The target is an SgcJ/EcaC family oxidoreductase from Acinetobacter.

Target sequence: MAKATVPEQIPYLFQTAWNEHDIAGFASLFCKDASFVNRFGHYVKGIKEIVALHRPIHETIYRDSTLQNEIIELSPITDEVVIIHFWSRLTAGLAHPAGVHQVDTLILAVLCKQNGSWLIRALENVTLTNPRTGEAILRDN

Starting nanobody, numbered sequentially along the chain: QVQLQESGGGLVQAGGSLRLSCAASGNTYILYLMGWYRQAPGKEREFVAAIYSNGDTYYADSVKGRFTISRDNAKNTVYLQMNSLKPEDTAVYYCASLEFNYWGQGTQVTVSS

Modelled complex:
Amino acid sequence: MAKATVPEQIPYLFQTAWNEHDIAGFASLFCKDASFVNRFGHYVKGIKEIVALHRPIHETIYRDSTLQNEIIELSPITDEVVIIHFWSRLTAGLAHPAGVHQVDTLILAVLCKQNGSWLIRALENVTLTNPRTGEAILRDN
Amino acid sequence: QVQLQESGGGLVQAGGSLRLSCAASGNTYILYLMGWYRQAPGKEREFVAAIYSNGDTYYADSVKGRFTISRDNAKNTVYLQMNSLKPEDTAVYYCASLEFNYWGQGTQVTVSS
Repeated sequence: MAKATVPEQIPYLFQTAWNEHDIAGFASLFCKDASFVNRFGHYVKGIKEIVALHRPIHETIYRDSTLQNEIIELSPITDEVVIIHFWSRLTAGLAHPAGVHQVDTLILAVLCKQNGSWLIRALENVTLTNPRTGEAILRDN
Repeated sequence: QVQLQESGGGLVQAGGSLRLSCAASGNTYILYLMGWYRQAPGKEREFVAAIYSNGDTYYADSVKGRFTISRDNAKNTVYLQMNSLKPEDTAVYYCASLEFNYWGQGTQVTVSS
């Protein structure tokens, strides 16, 4: 499985694993005890729980979905710790009850270097939301 | 701890009606997109109906006009009203919180000819 040798590879490896619906590859991007918060505020911890959160949606409503990620900023903290912010556009397909649609989110991830590879230690995902209605919105192009 | 519990299944004659209920316990955010799926013996689980927290509904073509999904947010409960039932509606019906991957144990619906 591909490993990140530099931290800016993480958003694209994440995207690739998602788009191939490769749960093992997706899990390999995380530290063993990583925390994950999805765009709805659901918190889980550990690779086992991260897989449990993702495998079923890749078998059902998101089995034909894709992500397109775009780095906003890398913020080095130490030689072994980096904060990364990136946009993520999820395109749901016909497997989703609502049909084809998109969701834009902003991801913060804390990345840690372990054994020469960069891994996700913590990830939080925020849906772009209309503050008046609470409904999801898309970025302007 | 999130738990989804279906009820209201049973045996009914063709042309009859049943109302399924799905009671949720736990955090209310899991009710964002709720759905009903069904699985007949030897077949894959198939989509029946879904409802968003804002009330928007979606149906499989095979049940449109016969089934109605609804929700009572005060009771954390989702309903499936099934009218004009046919033998091909016979299945185990599952309630699901689709974005959060919680599934009920299922309730049997049997429609006799």

All structures and effects on binding described here come from computer predictions, not from measurements.

## Step 1: Y58F

Tyr58, in the binder's CDR2, rests against Pro97 and Ala98 of a target loop. The mutation Y58F removes its hydroxyl.

Predicted affinity falls, and the starting design remains the baseline. Phe58 touches the same two residues, although the binder shifts on the target. These contacts alone do not explain the loss.

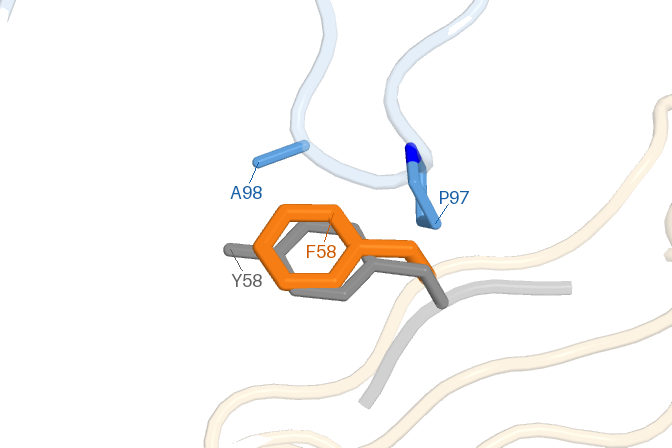
Y58F beside target Pro97 and Ala98, with the old side chain gray, the new one orange and target residues blue. In every panel, a dashed line is a polar contact in that particular model; the description keeps to bonds found in a majority of the models.

## Step 2: Y58M, L98V, F100Y

Y58M replaces the ring beside target Pro97 and Ala98. In CDR3, L98V shortens a leucine lying against target Ile61, and F100Y adds a hydroxyl to a ring touching target Phe40 and His42.

Predicted affinity falls sharply, and the baseline is unchanged. No reliable binding arrangement emerges, so the new contacts are unknown and no single mutation can be blamed.

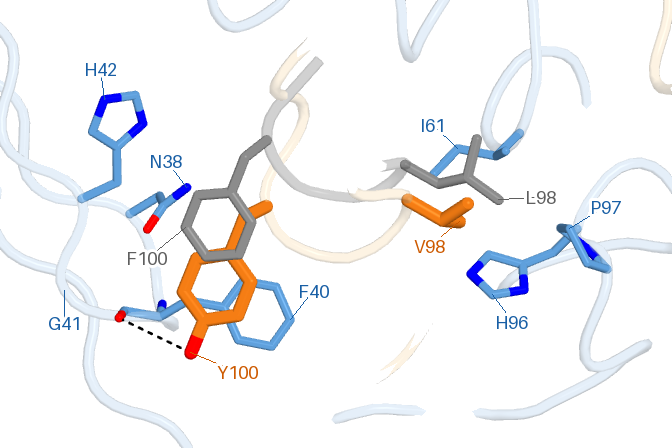
L98V and F100Y, with target residues including Phe40, His42 and Ile61.

## Step 3: Y29L, Y58F, F100I

Y58F, next to target Pro97 and Ala98, is joined by two aromatic-to-aliphatic swaps. Y29L alters a CDR1 residue touching target His42, and F100I alters the ring against target Phe40 and His42.

The trio is dropped after a fall in predicted affinity. The binder's placement is uncertain, and since Y58F alone already carries a predicted cost, we learn little about the other two.

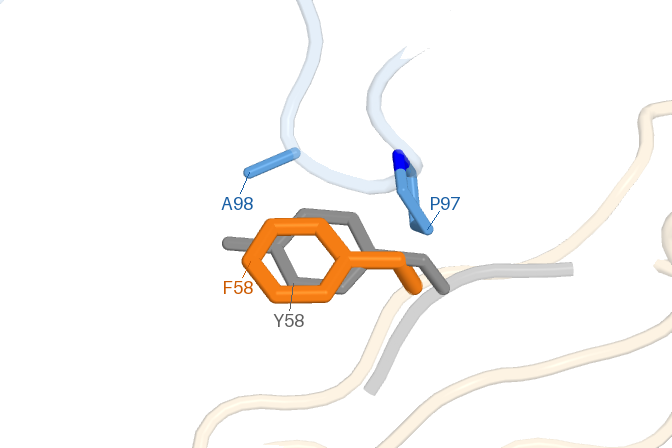
Y58F with target Pro97 and Ala98.

## Step 4: Y32N

Tyr32 in CDR1 leans on the target's Phe40. Y32N exchanges its ring for a small polar amide.

Predicted affinity falls, leaving the baseline in place. The model cannot position this variant with confidence. One inference is that, in the starting design, the contact between the two rings helps seat the binder.

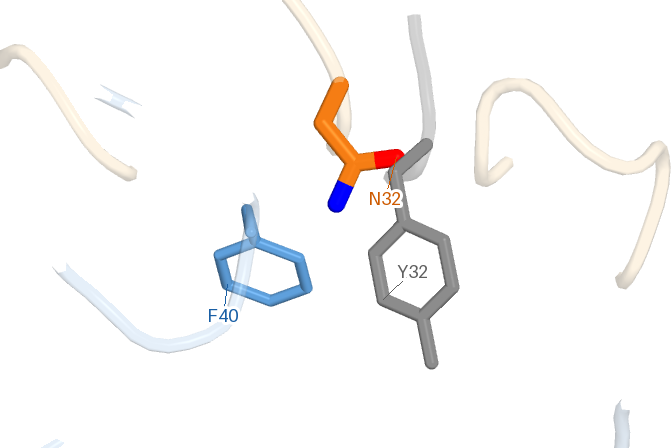
Y32N beside target Phe40.

## Step 5: Y58M

Here Y58M is made alone, putting a flexible chain in place of the ring that meets target Pro97 and Ala98.

The fall in predicted affinity is large, and the mutation is discarded. No dependable complex is predicted. Aromatic faces stack well on proline, which may be why methionine fares worse than phenylalanine. This mutation could by itself account for step 2.

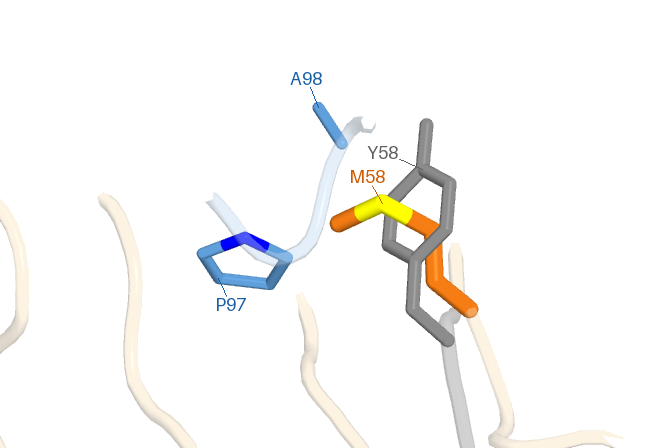
Y58M with target Pro97 and Ala98.

## Step 6: Y29N, A50L, F100S

Y29N and F100S put small polar groups in place of two rings that touch target His42, the second also touching Phe40. A50L enlarges a CDR2 residue lying against target Pro97.

Predicted affinity falls steeply, so the baseline stays. The binding geometry is unresolved. Leucine may crowd Pro97, or losing both rings may leave too little contact, but this step cannot separate the explanations.

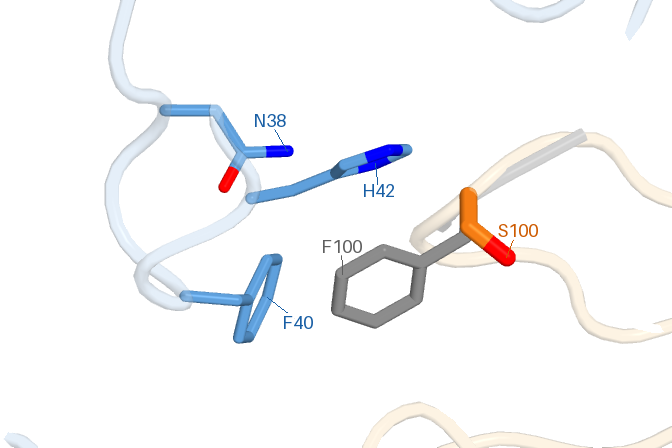
F100S, overlaid on the baseline's pose, with target Asn38, Phe40 and His42.

## Step 7: E99W

Glu99 in CDR3 forms a salt bridge with target Arg39, hydrogen-bonds to Tyr62, and nestles against Phe40, Ile61 and Tyr62. E99W substitutes a bulky, uncharged ring system.

A large fall in predicted affinity rules out keeping it. Tryptophan's contacts cannot be read from the uncertain structure, but it cannot form the salt bridge and may fit poorly in this space.

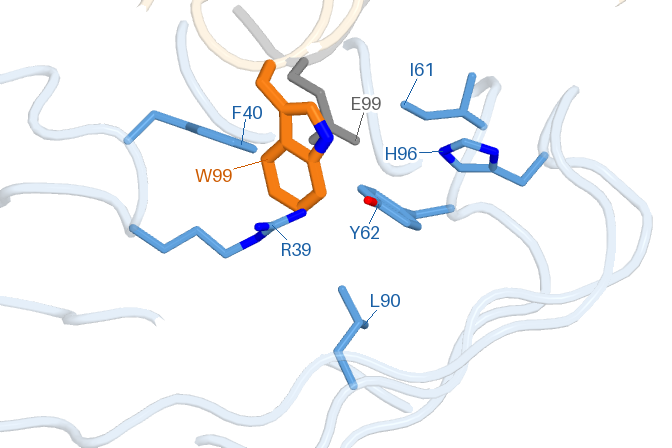
E99W among target residues including Arg39, Phe40, Ile61 and Tyr62.

## Step 8: I30L, Y58F, N101D

I30L reshapes a CDR1 residue with no consistent target contact, and Y58F again alters the ring at target Pro97 and Ala98. N101D gives a negative charge to the CDR3 residue touching Pro56, in a target helix.

Predicted affinity falls far below the baseline, and none of the three is kept. There is no trustworthy pose to inspect. A charge beside nonpolar proline could be costly, though that effect is not isolated.

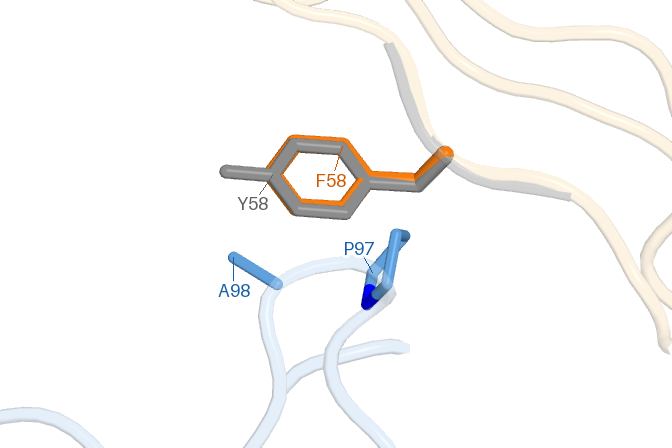
Y58F, overlaid on the baseline's pose, with target Pro97 and Ala98.

## Step 9: Y58F, F100N, N101G

Y58F, at target Pro97 and Ala98, now accompanies two CDR3 mutations. F100N replaces the ring against target Phe40 and His42 with an amide, and N101G removes the side chain touching target Pro56.

Predicted affinity rises sharply, and this triple mutant becomes the baseline. Phe58 keeps both partners. Asn100 hydrogen-bonds to target Asn38 and still touches His42, while Gly101 only grazes target Ala52, Pro56 and Ile57. Elsewhere, binder Ile30 now meets target His42, and framework Trp103 meets target Thr60.

The new hydrogen bond and glycine's backbone freedom may let CDR3 settle more closely. Because Y58F was unfavorable alone, the CDR3 pair is the likelier source of the gain, but neither member is tested separately.

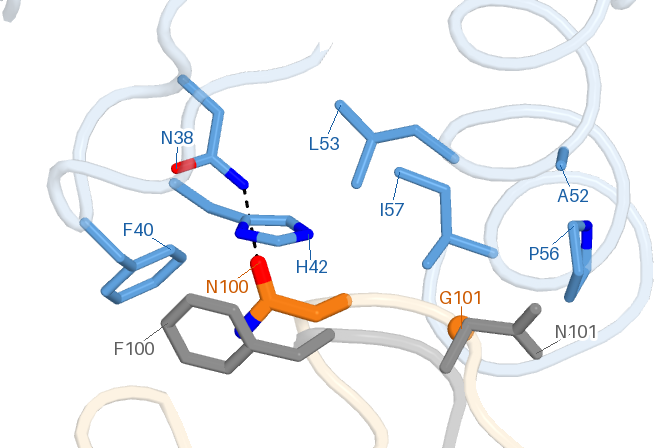
F100N and N101G, with target residues including Asn38, Phe40, His42 and Pro56.

## Step 10: I30Q, F58W, Y102N

I30Q makes the side chain against target His42 polar, and F58W enlarges the ring at target Pro97 and Ala98. Y102N shrinks a CDR3 tyrosine that both rests on His42 and hydrogen-bonds to it.

Predicted affinity falls heavily, and the step 9 design remains the baseline. Gln30 touches target Phe40 and hydrogen-bonds to the backbone of Phe40 and Gly41. Trp58 retains its partners and adds a hydrogen bond to the Pro97 backbone. Asn102, however, hardly reaches His42. Binder Asn100 gains contact with Phe40, while Glu99 stops packing against target Tyr62.

Added hydrogen bonds do not guarantee a better prediction. Uncovering His42 is a plausible cause, though the mutations cannot be judged individually.

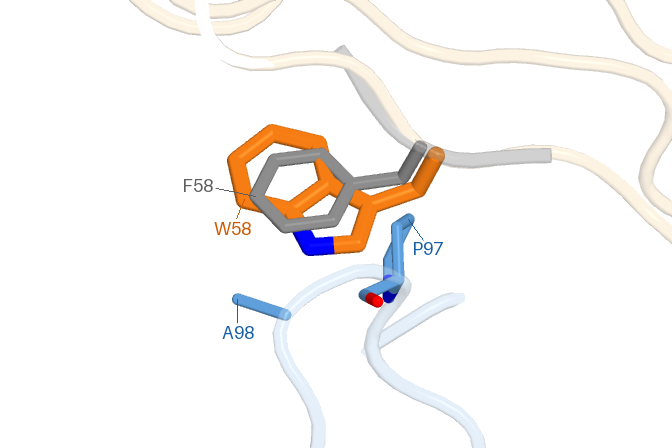
F58W with target Pro97 and Ala98.

## Step 11: L98E

Binder Leu98 makes a hydrophobic contact with target Ile61. L98E puts a carboxylate there.

The result is a large fall in predicted affinity, so leucine stays. No convincing complex is found, possibly because a charged group gives up water beside isoleucine and gains no polar partner in return.

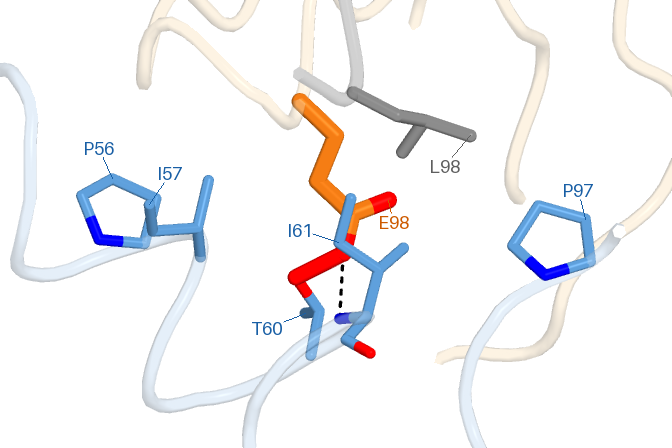
L98E, with target residues including Ile57, Thr60 and Ile61.

## Step 12: E99S

In this baseline, binder Glu99 pairs with target Arg39, hydrogen-bonds to Tyr62 and His96, and touches Phe40, Ile61 and Tyr62. E99S makes it short and neutral.

Predicted affinity again falls sharply, and glutamate is retained. The variant has no well-defined pose. With both a larger and a smaller neutral residue faring badly, glutamate's charge and reach probably matter.

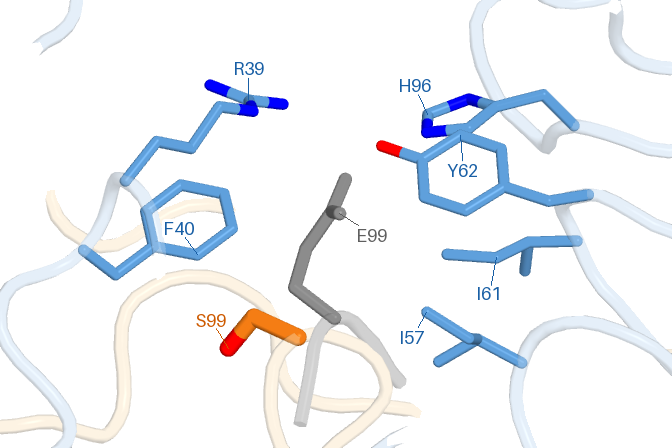
E99S among target residues including Arg39, Phe40, Tyr62 and His96.

## Step 13: L98Y

L98Y places an aromatic ring where the binder's leucine touches target Ile61.

Predicted affinity falls by a wide margin, and the baseline holds. The new contacts cannot be assigned with confidence. Together with L98E, this suggests a preference for a compact, fully nonpolar side chain.

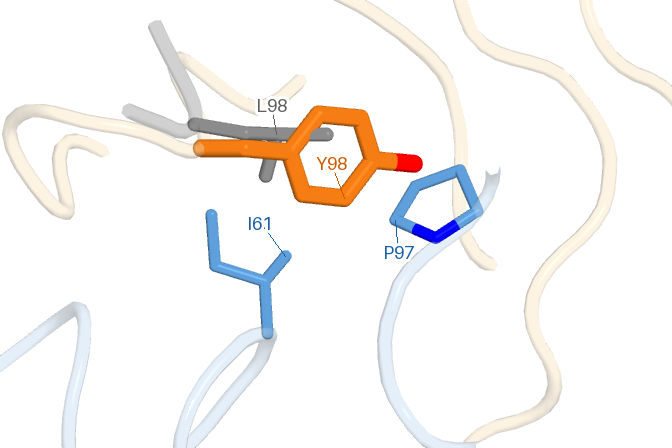
L98Y with target Ile61 and Pro97.

## Step 14: Y29F

Binder Tyr29 now only brushes target Gly41, His42 and Tyr43. Y29F removes its hydroxyl.

Predicted affinity is essentially unchanged, and the mutation is not adopted. Phe29 settles against His42 while binder Asn100 loses its contact there. The two changes may cancel, and the hydroxyl appears dispensable.

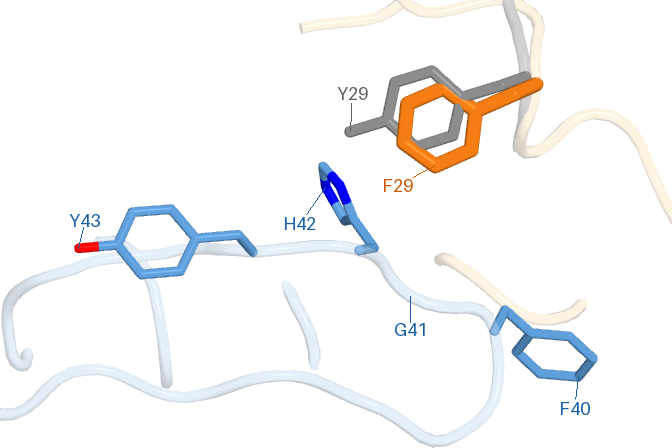
Y29F near target Phe40, Gly41, His42 and Tyr43.

## Step 15: Y32N

The mutation from step 4 returns on the current baseline, where binder Tyr32 still leans on target Phe40.

Predicted affinity rises, and Y32N joins the baseline. Asn32 makes only slight contact with Phe40, but neighboring Leu33 now packs against target Pro97. Binder Glu99 loses its packing against target Ile61 and Tyr62, along with its hydrogen bond to Tyr62.

The contacts do not fully explain the gain. Perhaps the remodelled CDR3 makes the ring unnecessary, and removing it lets Leu33 approach. The same mutation can have opposite predicted effects in different backgrounds.

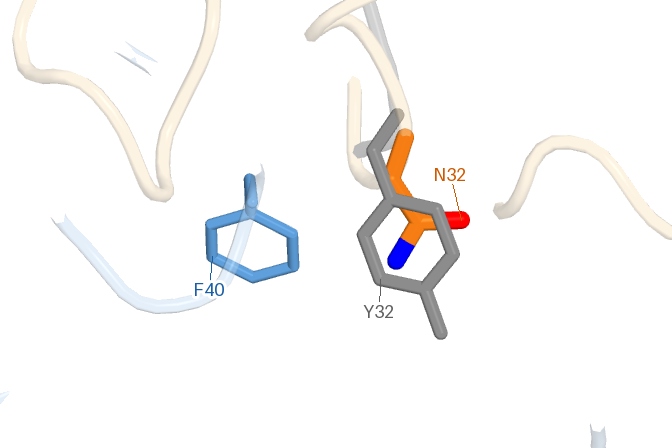
Y32N beside target Phe40.

## Step 16: L33T

L33T substitutes a shorter, partly polar residue for the CDR1 leucine against target Pro97.

Predicted affinity falls steeply, so Leu33 is kept. The binder's position becomes uncertain, which is consistent with threonine offering too little nonpolar surface to the proline.

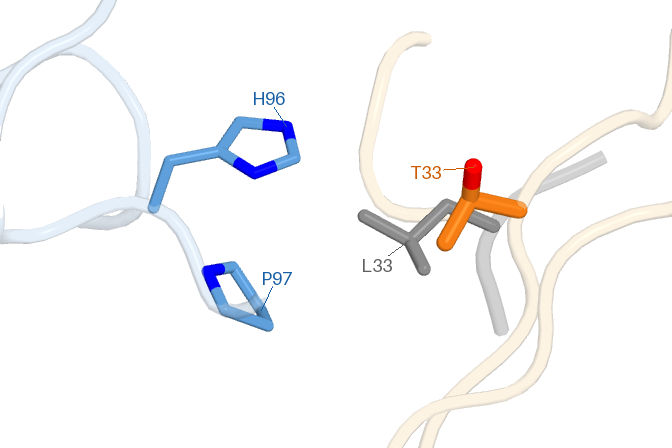
L33T with target His96 and Pro97.

## What the target wants

The best design is that of step 15, carrying Y32N, Y58F, F100N and N101G. Its interface is modelled with confidence, and its predicted affinity is far above the start's.

Final sequence: QVQLQESGGGLVQAGGSLRLSCAASGNTYILNLMGWYRQAPGKEREFVAAIYSNGDTFYADSVKGRFTISRDNAKNTVYLQMNSLKPEDTAVYYCASLENGYWGQGTQVTVSS

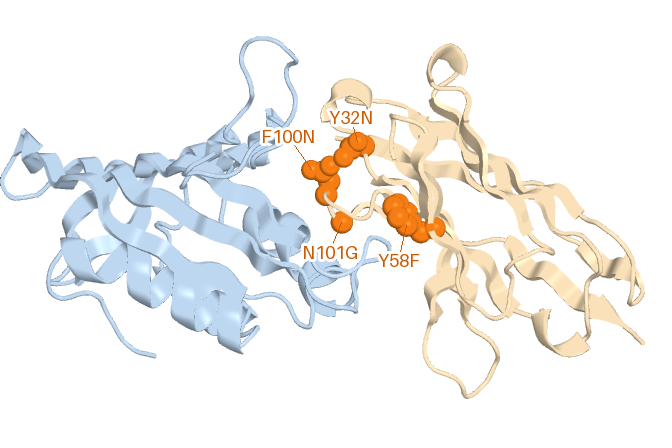
The final complex, with the target pale blue, the binder pale orange and side chains that differ from the start as orange spheres.

The predictions favor nonpolar cover for the target's Pro97 and Ala98. Binder Leu33, Phe47, Ala50 and Phe58 surround the proline, while Tyr52 and Phe58 meet the alanine. Position 58 appears to need an aromatic ring, and position 33 a sizeable hydrophobic chain.

In CDR3, they favor leucine at 98 against target Ile61 and glutamate at 99, although the only steady contact Glu99 retains is with target Phe40. Asn100, hydrogen-bonded to target Asn38, and Gly101 are supported as a pair, alongside Phe58. Binder Ile30 and Tyr102 cover target His42, with the tyrosine also providing a hydrogen bond, and binder Trp103 rests on target Thr60. A small asparagine at 32 is favored only once the step 9 mutations are present.

The predictions argue against methionine at binder position 58, threonine at 33, glutamate or tyrosine at 98, and tryptophan or serine at 99. More tentatively, they discourage giving up the packing on target His42 for extra backbone hydrogen bonds.